# Designing a nanobody against a CheW-like protein

The target is a CheW-like domain-containing protein from Heyndrickxia.

Target sequence: MKSNYVIFRVGDNDFGIEIQYVISIEKVTEITCLPQMPDYIKGITNLRGQMKGVIDAATLLFNQSIEIDESTRFLLLDIHQSDIALMVSKTNEILSIDEEEIKPIDSINATSEIFKGVALIDNRMISILNIEKLLSTLDALETVSAVHLG

Starting nanobody, numbered sequentially: DVQLVESGGGSVQAGGSLRLSCAASGKIYDILAMGWFRQAPGKEREGVAAGQIYKDKTYYADSVKGRFTVSLDNAENTVYLQMNSLKPEDTALYYCAAGSSNKVDENWKLYVDYWGQGTQVTVSS

In silico complex, binder last:
Amino acid sequence: MKSNYVIFRVGDNDFGIEIQYVISIEKVTEITCLPQMPDYIKGITNLRGQMKGVIDAATLLFNQSIEIDESTRFLLLDIHQSDIALMVSKTNEILSIDEEEIKPIDSINATSEIFKGVALIDNRMISILNIEKLLSTLDALETVSAVHLG
Amino acid sequence: DVQLVESGGGSVQAGGSLRLSCAASGKIYDILAMGWFRQAPGKEREGVAAGQIYKDKTYYADSVKGRFTVSLDNAENTVYLQMNSLKPEDTALYYCAAGSSNKVDENWKLYVDYWGQGTQVTVSS
Repeated sequence: MKSNYVIFRVGDNDFGIEIQYVISIEKVTEITCLPQMPDYIKGITNLRGQMKGVIDAATLLFNQSIEIDESTRFLLLDIHQSDIALMVSKTNEILSIDEEEIKPIDSINATSEIFKGVALIDNRMISILNIEKLLSTLDALETVSAVHLG
Repeated sequence: DVQLVESGGGSVQAGGSLRLSCAASGKIYDILAMGWFRQAPGKEREGVAAGQIYKDKTYYADSVKGRFTVSLDNAENTVYLQMNSLKPEDTALYYCAAGSSNKVDENWKLYVDYWGQGTQVTVSS
């Protein structure tokens, strides 16, 4: 069974999210910092007239920060009615990946729950995120929604 | 940047059919929806039909439902508009449109990021 994935980079690493979770791929807009939030909450931004919370994917995944440039993108996510944009270093393409090409991570720790697995496509290793599980572990998302009534 | 090239416009008698196509090229990685708008002389540009490139949702204006069909070819980044049972009221300049949002509804104009040059469709009675 094949599904479409949005392929993106965070730093030097390739990741994929099923297209069903992505509302739009947006160019970066001005981000307003929110005080007293976890480091991975970059702030809030106005996307097409709607306020969205911004998660820095490099902070979330690697405890680093993305340097914003012309390639930086927001992935607006359609998950649990959250008003969340995931900030990534760049988007590469949308790939159709067969479920059989995604090799599960053979681990008993929490890392195995936030990844569906790894796909090797054209000699590139792409980490397929379980984006619903990843975001469900972030307590601050309810706070972001409450602030902007999203 | 993204370039949109339309083709397939022309003149036809009422009741006839035309098929428009529009190919997207350039930095197309972020394009998630494509579709068609039209503008008749003296009128505002209005949405006709749109579809998601990688999903199945489509939108049609009420005036064209049942007569027009939008379809998309992911491999060629091309959107088509099959126009059947054409009426003189369908005479307009038809524009290809593309956007980075999967939202395809009556407000899709707000999500359009790129426009084609337009192709003329003329329906004579």

All structures and binding outcomes here are computed predictions, and none is an experimental measurement.

## 1. S100F/N102G/Y111R

How does the nanobody fare with S100F/N102G/Y111R in CDR3?

Prediction: It ranks far lower than the starting design, which remains the incumbent. Originally, S100 and N102 hydrogen-bond to the backbone of target V22, I23 and I25, while S100 and Y111 both contact target R48. Phenylalanine and glycine lack side-chain hydrogen-bonding groups, and arginine repeats R48's charge. Any of these could matter, but no reliable pose emerges to show which.

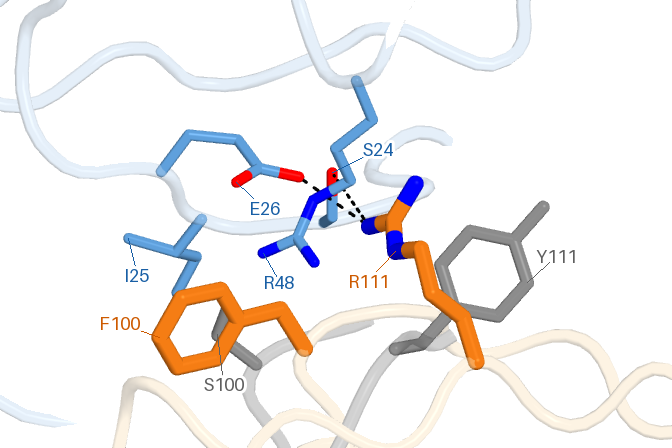
S100F and Y111R are shown near target S24, I25, E26 and R48, with old side chains gray, new ones orange and target residues blue. Dashes in these pictures mark polar contacts in a single prediction; the discussion ignores those that don't recur across predictions.

## 2. Y111R

What does Y111R do alone?

Prediction: The modelled interaction gets weaker. Like the tyrosine, R111 lies against target R48, and it adds a salt bridge to target E26. However, two positive charges now sit together, and binder S100 and L110 lose their hydrogen bonds to R48. These costs probably outweigh the new bridge.

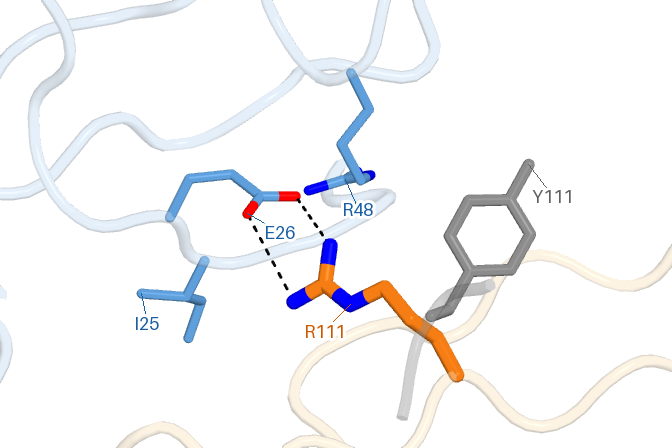
Y111R is shown with target I25, E26 and R48.

## 3. Y54L/Y111W/D113N

What follows from Y54L in CDR2 with Y111W/D113N in CDR3?

Prediction: This design ranks far lower, with no dependable binding pose. In the incumbent, Y54 rests against target N4 and I94, Y111 leans on target R48, and D113 forms a salt bridge with that arginine. Neutral asparagine cannot keep the charge pairing, a plausible cost, though the three substitutions cannot be separated here.

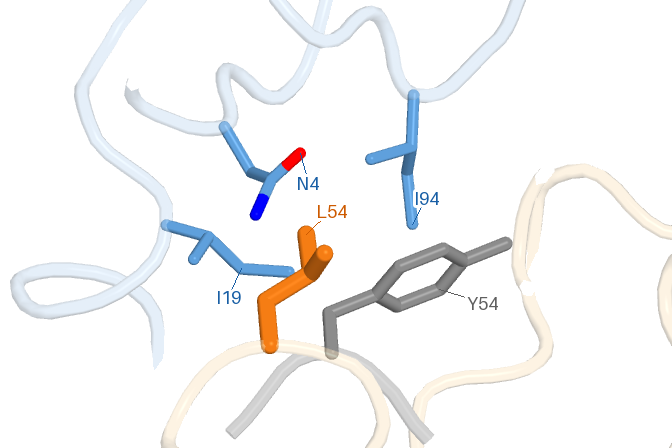
Y54L is shown with target N4, I19 and I94.

## 4. S101L

How does CDR3 respond to S101L?

Prediction: The modelled interaction gets much weaker, and the nanobody cannot be placed reliably. S101 only grazes target I23 and S24, but it lies between S100 and N102, which both bond to the target's backbone. A bulky leucine may crowd this close approach or reshape the loop.

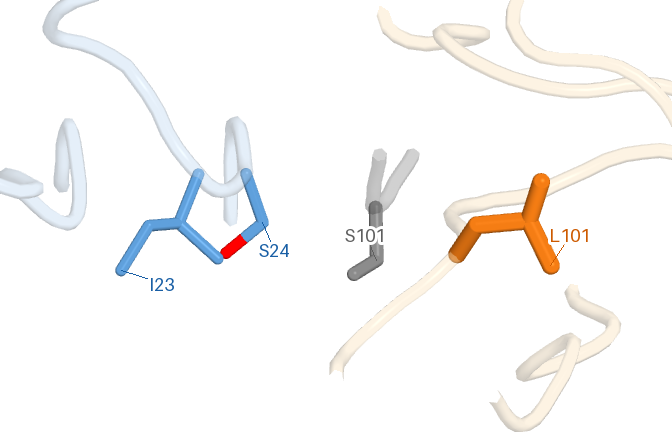
S101L, overlaid on the earlier design's pose, is shown with target I23 and S24.

## 5. L32I

What is the effect of L32I in CDR1?

Prediction: The design ranks lower. L32 fits against target S24 and I25, whereas I32 merely brushes S24 and nearby residues. Binder K55 gains contact with target Q20, but binder D30 loses its bonds to target R73 and T91, and S100 its bond to R48. Isoleucine branches closer to the backbone, which may shift how the loops sit.

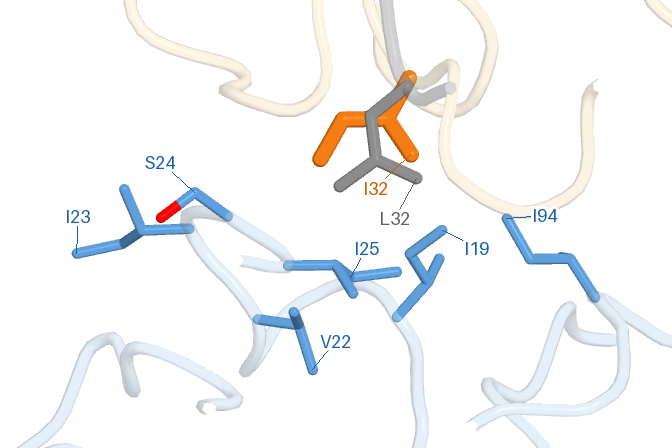
L32I is shown with target I19, V22, I23, S24, I25 and I94.

## 6. Y54F

What happens when Y54F removes a hydroxyl from CDR2?

Prediction: The ranking is essentially unchanged, so the incumbent stays. F54 keeps the contacts with target N4 and I94. The hydrogen bond to N4 also survives because it comes from the binder's backbone, suggesting that the hydroxyl contributes little.

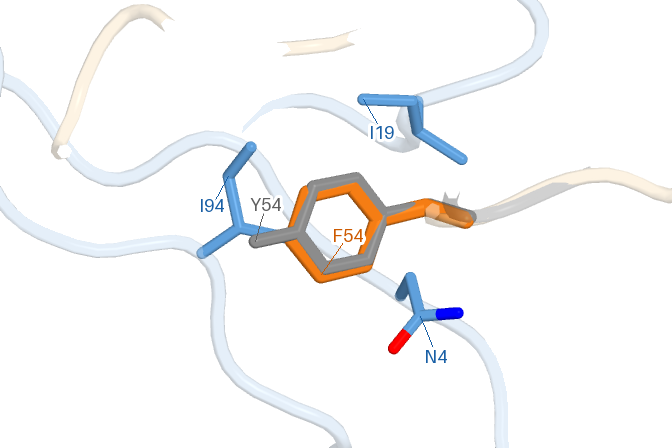
Y54F is shown with target N4, I19 and I94.

## 7. K55R

How does K55R in CDR2 compare with the incumbent?

Prediction: The two rank about level, and lysine is retained. K55 lies against target I19, while R55 touches both I19 and Q20. Both side chains are long and positive, and the extra contact brings no evident benefit.

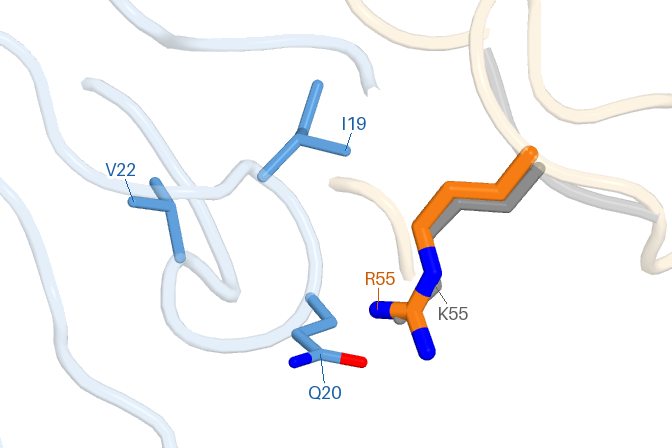
K55R is shown with target I19, Q20 and V22.

## 8. Y54M/S100E/L110Q

Where does Y54M/S100E/L110Q, spanning CDR2 and CDR3, rank?

Prediction: It ranks far lower and yields no trustworthy pose. The incumbent's Y54 contacts target N4 and I94, S100 bonds to target I25 and R48, and L110's backbone bonds to R48. Glutamate may be too large for serine's place beside the target strand, but its effect is not isolated.

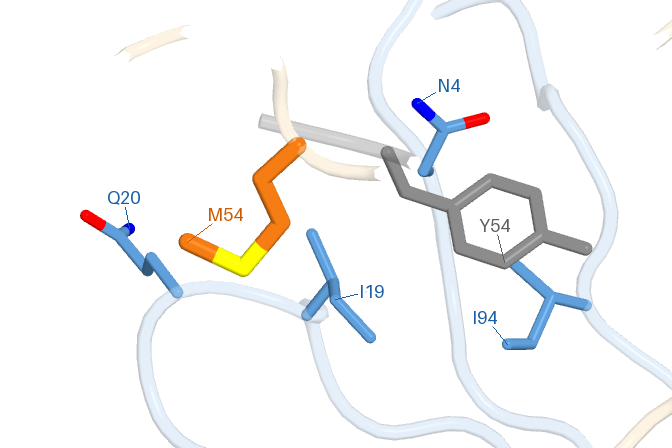
Y54M, overlaid on the earlier design's pose, is shown with target N4, I19, Q20 and I94.

## 9. N102L

What does N102L do in CDR3?

Prediction: The modelled interaction becomes far weaker. N102 hydrogen-bonds to the backbone of target V22 and I23, while L102 holds no lasting contact. Binder S100 also loses its bonds to target I25, and L110 its bond to R48, although K55 gains one to V22. Leucine is similar in size but nonpolar, so asparagine's amide probably helps hold the loop against the target.

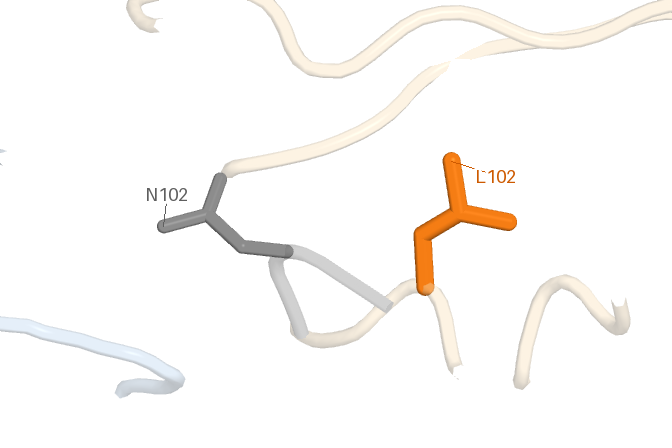
N102L is shown with the old binder overlaid on the new pose and no target residue near enough to draw.

## 10. D30M

What comes of D30M in CDR1?

Prediction: The modelled interaction holds about steady, and the incumbent stays. D30 touches target I25, forms a salt bridge with R73 and hydrogen-bonds to T91. M30 simply lies along R73. Nonpolar contact from the longer side chain may offset the lost polar bonds.

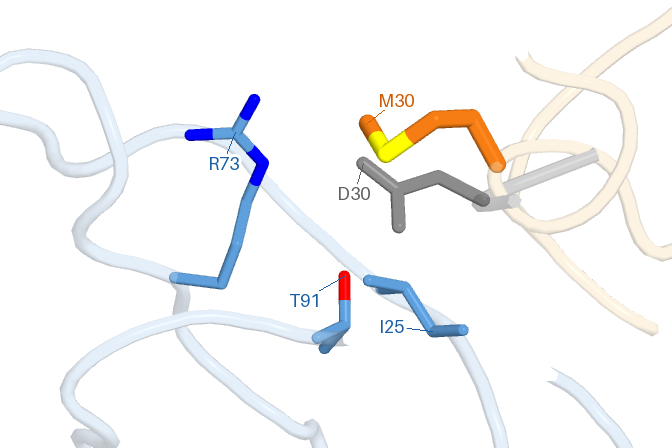
D30M is shown with target I25, R73 and T91.

## 11. Y54M

How does Y54M fare alone?

Prediction: It ranks about the same and is not kept. M54 preserves the backbone bond to target N4 and the contacts with N4 and I94, and also reaches target S96. Elsewhere, binder D30 and N102 gain packing while L110 loses its bond to R48. An aromatic ring seems unnecessary here, and design 8's drop probably involves S100E or L110Q.

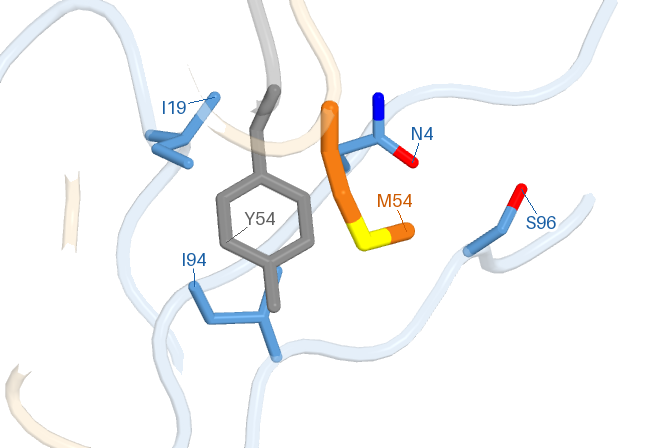
Y54M is shown with target N4, I19, I94 and S96.

## 12. D30E

What does D30E change in CDR1?

Prediction: The modelled interaction gets stronger, making this the new incumbent. E30 keeps the salt bridge to target R73 and the hydrogen bond to T91, and packs against R73 instead of I25. Binder Y29 gains contact with T91 and N102 with target I23, although binder K27 nears the like-charged R73. Glutamate plausibly combines aspartate's charge with some of methionine's reach.

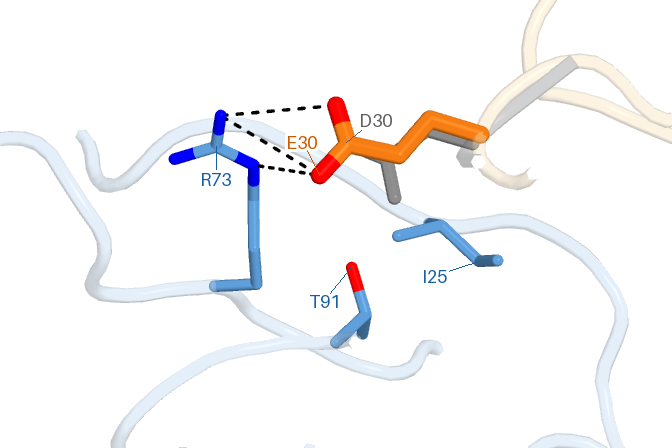
D30E is shown with target I25, R73 and T91.

## 13. Y29A/I31L/K103Q

With E30 in place, what do Y29A/I31L in CDR1 and K103Q in CDR3 do?

Prediction: The design ranks higher and becomes the incumbent. Y29 covers target T91, N92 and E93, while A29 only skims that strand. Position 31 has no stable target contact with either residue, and Q103 touches target I23 as lysine does. Binder E30 gains packing against I25 and T91, and K27 no longer sits near R73, though the Y54–I19 contact and S100–R48 bond disappear. CDR1 may settle better, but no single substitution can be credited.

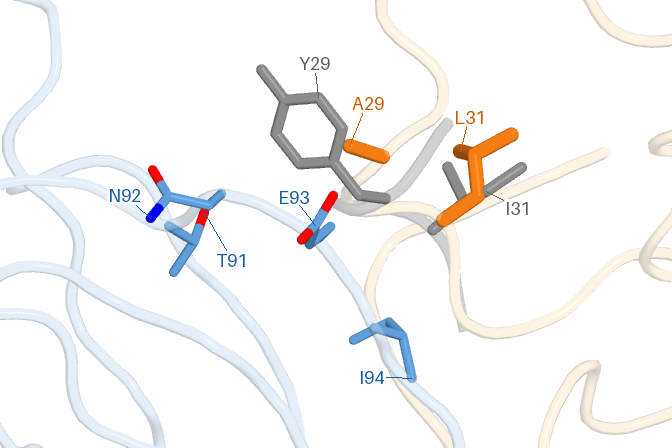
Y29A and I31L are shown with target T91, N92, E93 and I94.

## 14. L32N/S100P/Y111L

What results from L32N in CDR1 with S100P/Y111L in CDR3?

Prediction: It ranks far lower and adopts another pose, so design 13 stays. N32 loses leucine's contacts with target S24 and I25. P100 gives up serine's bonds to I25 and only grazes target R73 and N92, while L111 lies against N92 and I94 instead of R48. Proline lacks both a backbone NH and a hydroxyl, making it a likely but unproven contributor.

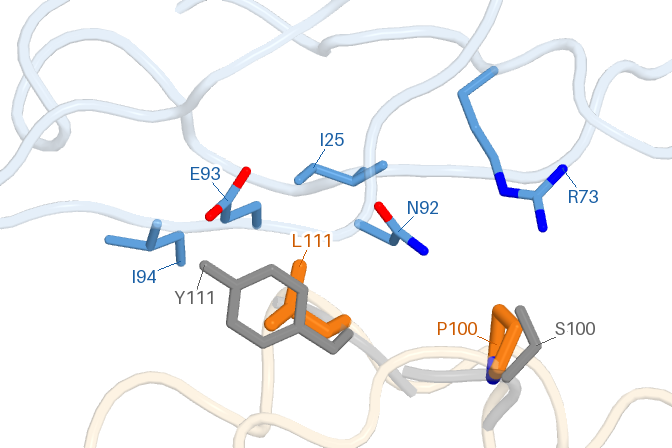
S100P and Y111L are shown with target I25, R73, N92, E93 and I94, with the old binder overlaid on the new pose.

## 15. Y111W

What does Y111W alone do to the incumbent?

Prediction: The modelled interaction strengthens, and the substitution is kept. W111 touches target R48 more lightly than tyrosine does, so its own contacts do not explain the gain. Binder S100 regains its bond to R48, S101 settles against R48, and N102 against target I23, while the L32–I25 and K55–I19 contacts are lost. The larger ring may help arrange CDR3. Its success here also suggests that it is not the sole cause of design 3's drop.

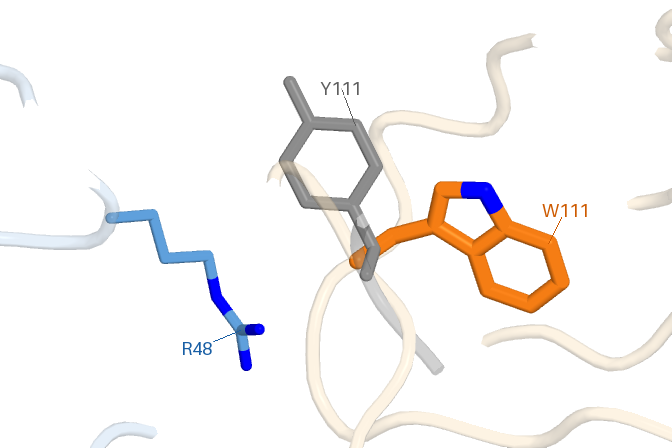
Y111W is shown with target R48.

## What this target wants from a binder

Design 15 is the best overall. It carries Y29A/D30E/I31L/K103Q/Y111W, ranks far higher than the start and has a confidently predicted interface.

Final sequence: DVQLVESGGGSVQAGGSLRLSCAASGKIAELLAMGWFRQAPGKEREGVAAGQIYKDKTYYADSVKGRFTVSLDNAENTVYLQMNSLKPEDTALYYCAAGSSNQVDENWKLWVDYWGQGTQVTVSS

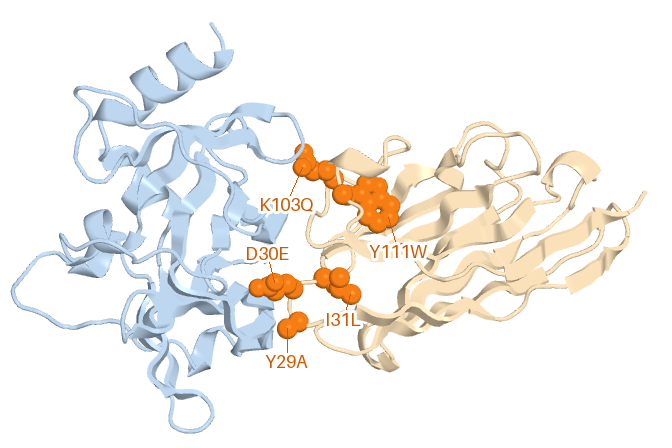
The final complex is shown with the target pale blue, the binder pale orange and side chains that differ from the start as orange spheres.

The predictions favor a CDR3 that hydrogen-bonds to the target's backbone at V22, I23 and I25, using small, polar side chains: binder S100, S101 and N102. Target R48 is met by S100, S101 and the negative D113, with tryptophan preferred nearby at binder position 111.

In CDR1, they favor glutamate at 30, reaching target R73 and T91, and leucine at 32 against target S24. CDR2 is more tolerant near target I19, Q20 and I94: tyrosine, phenylalanine or methionine serves at 54, and lysine or arginine at 55.

The predictions argue against leucine at 101 or 102, isoleucine at 32, and arginine at 111 beside target R48. Replacing S100 or D113 also looks risky, though those changes appear only in combinations.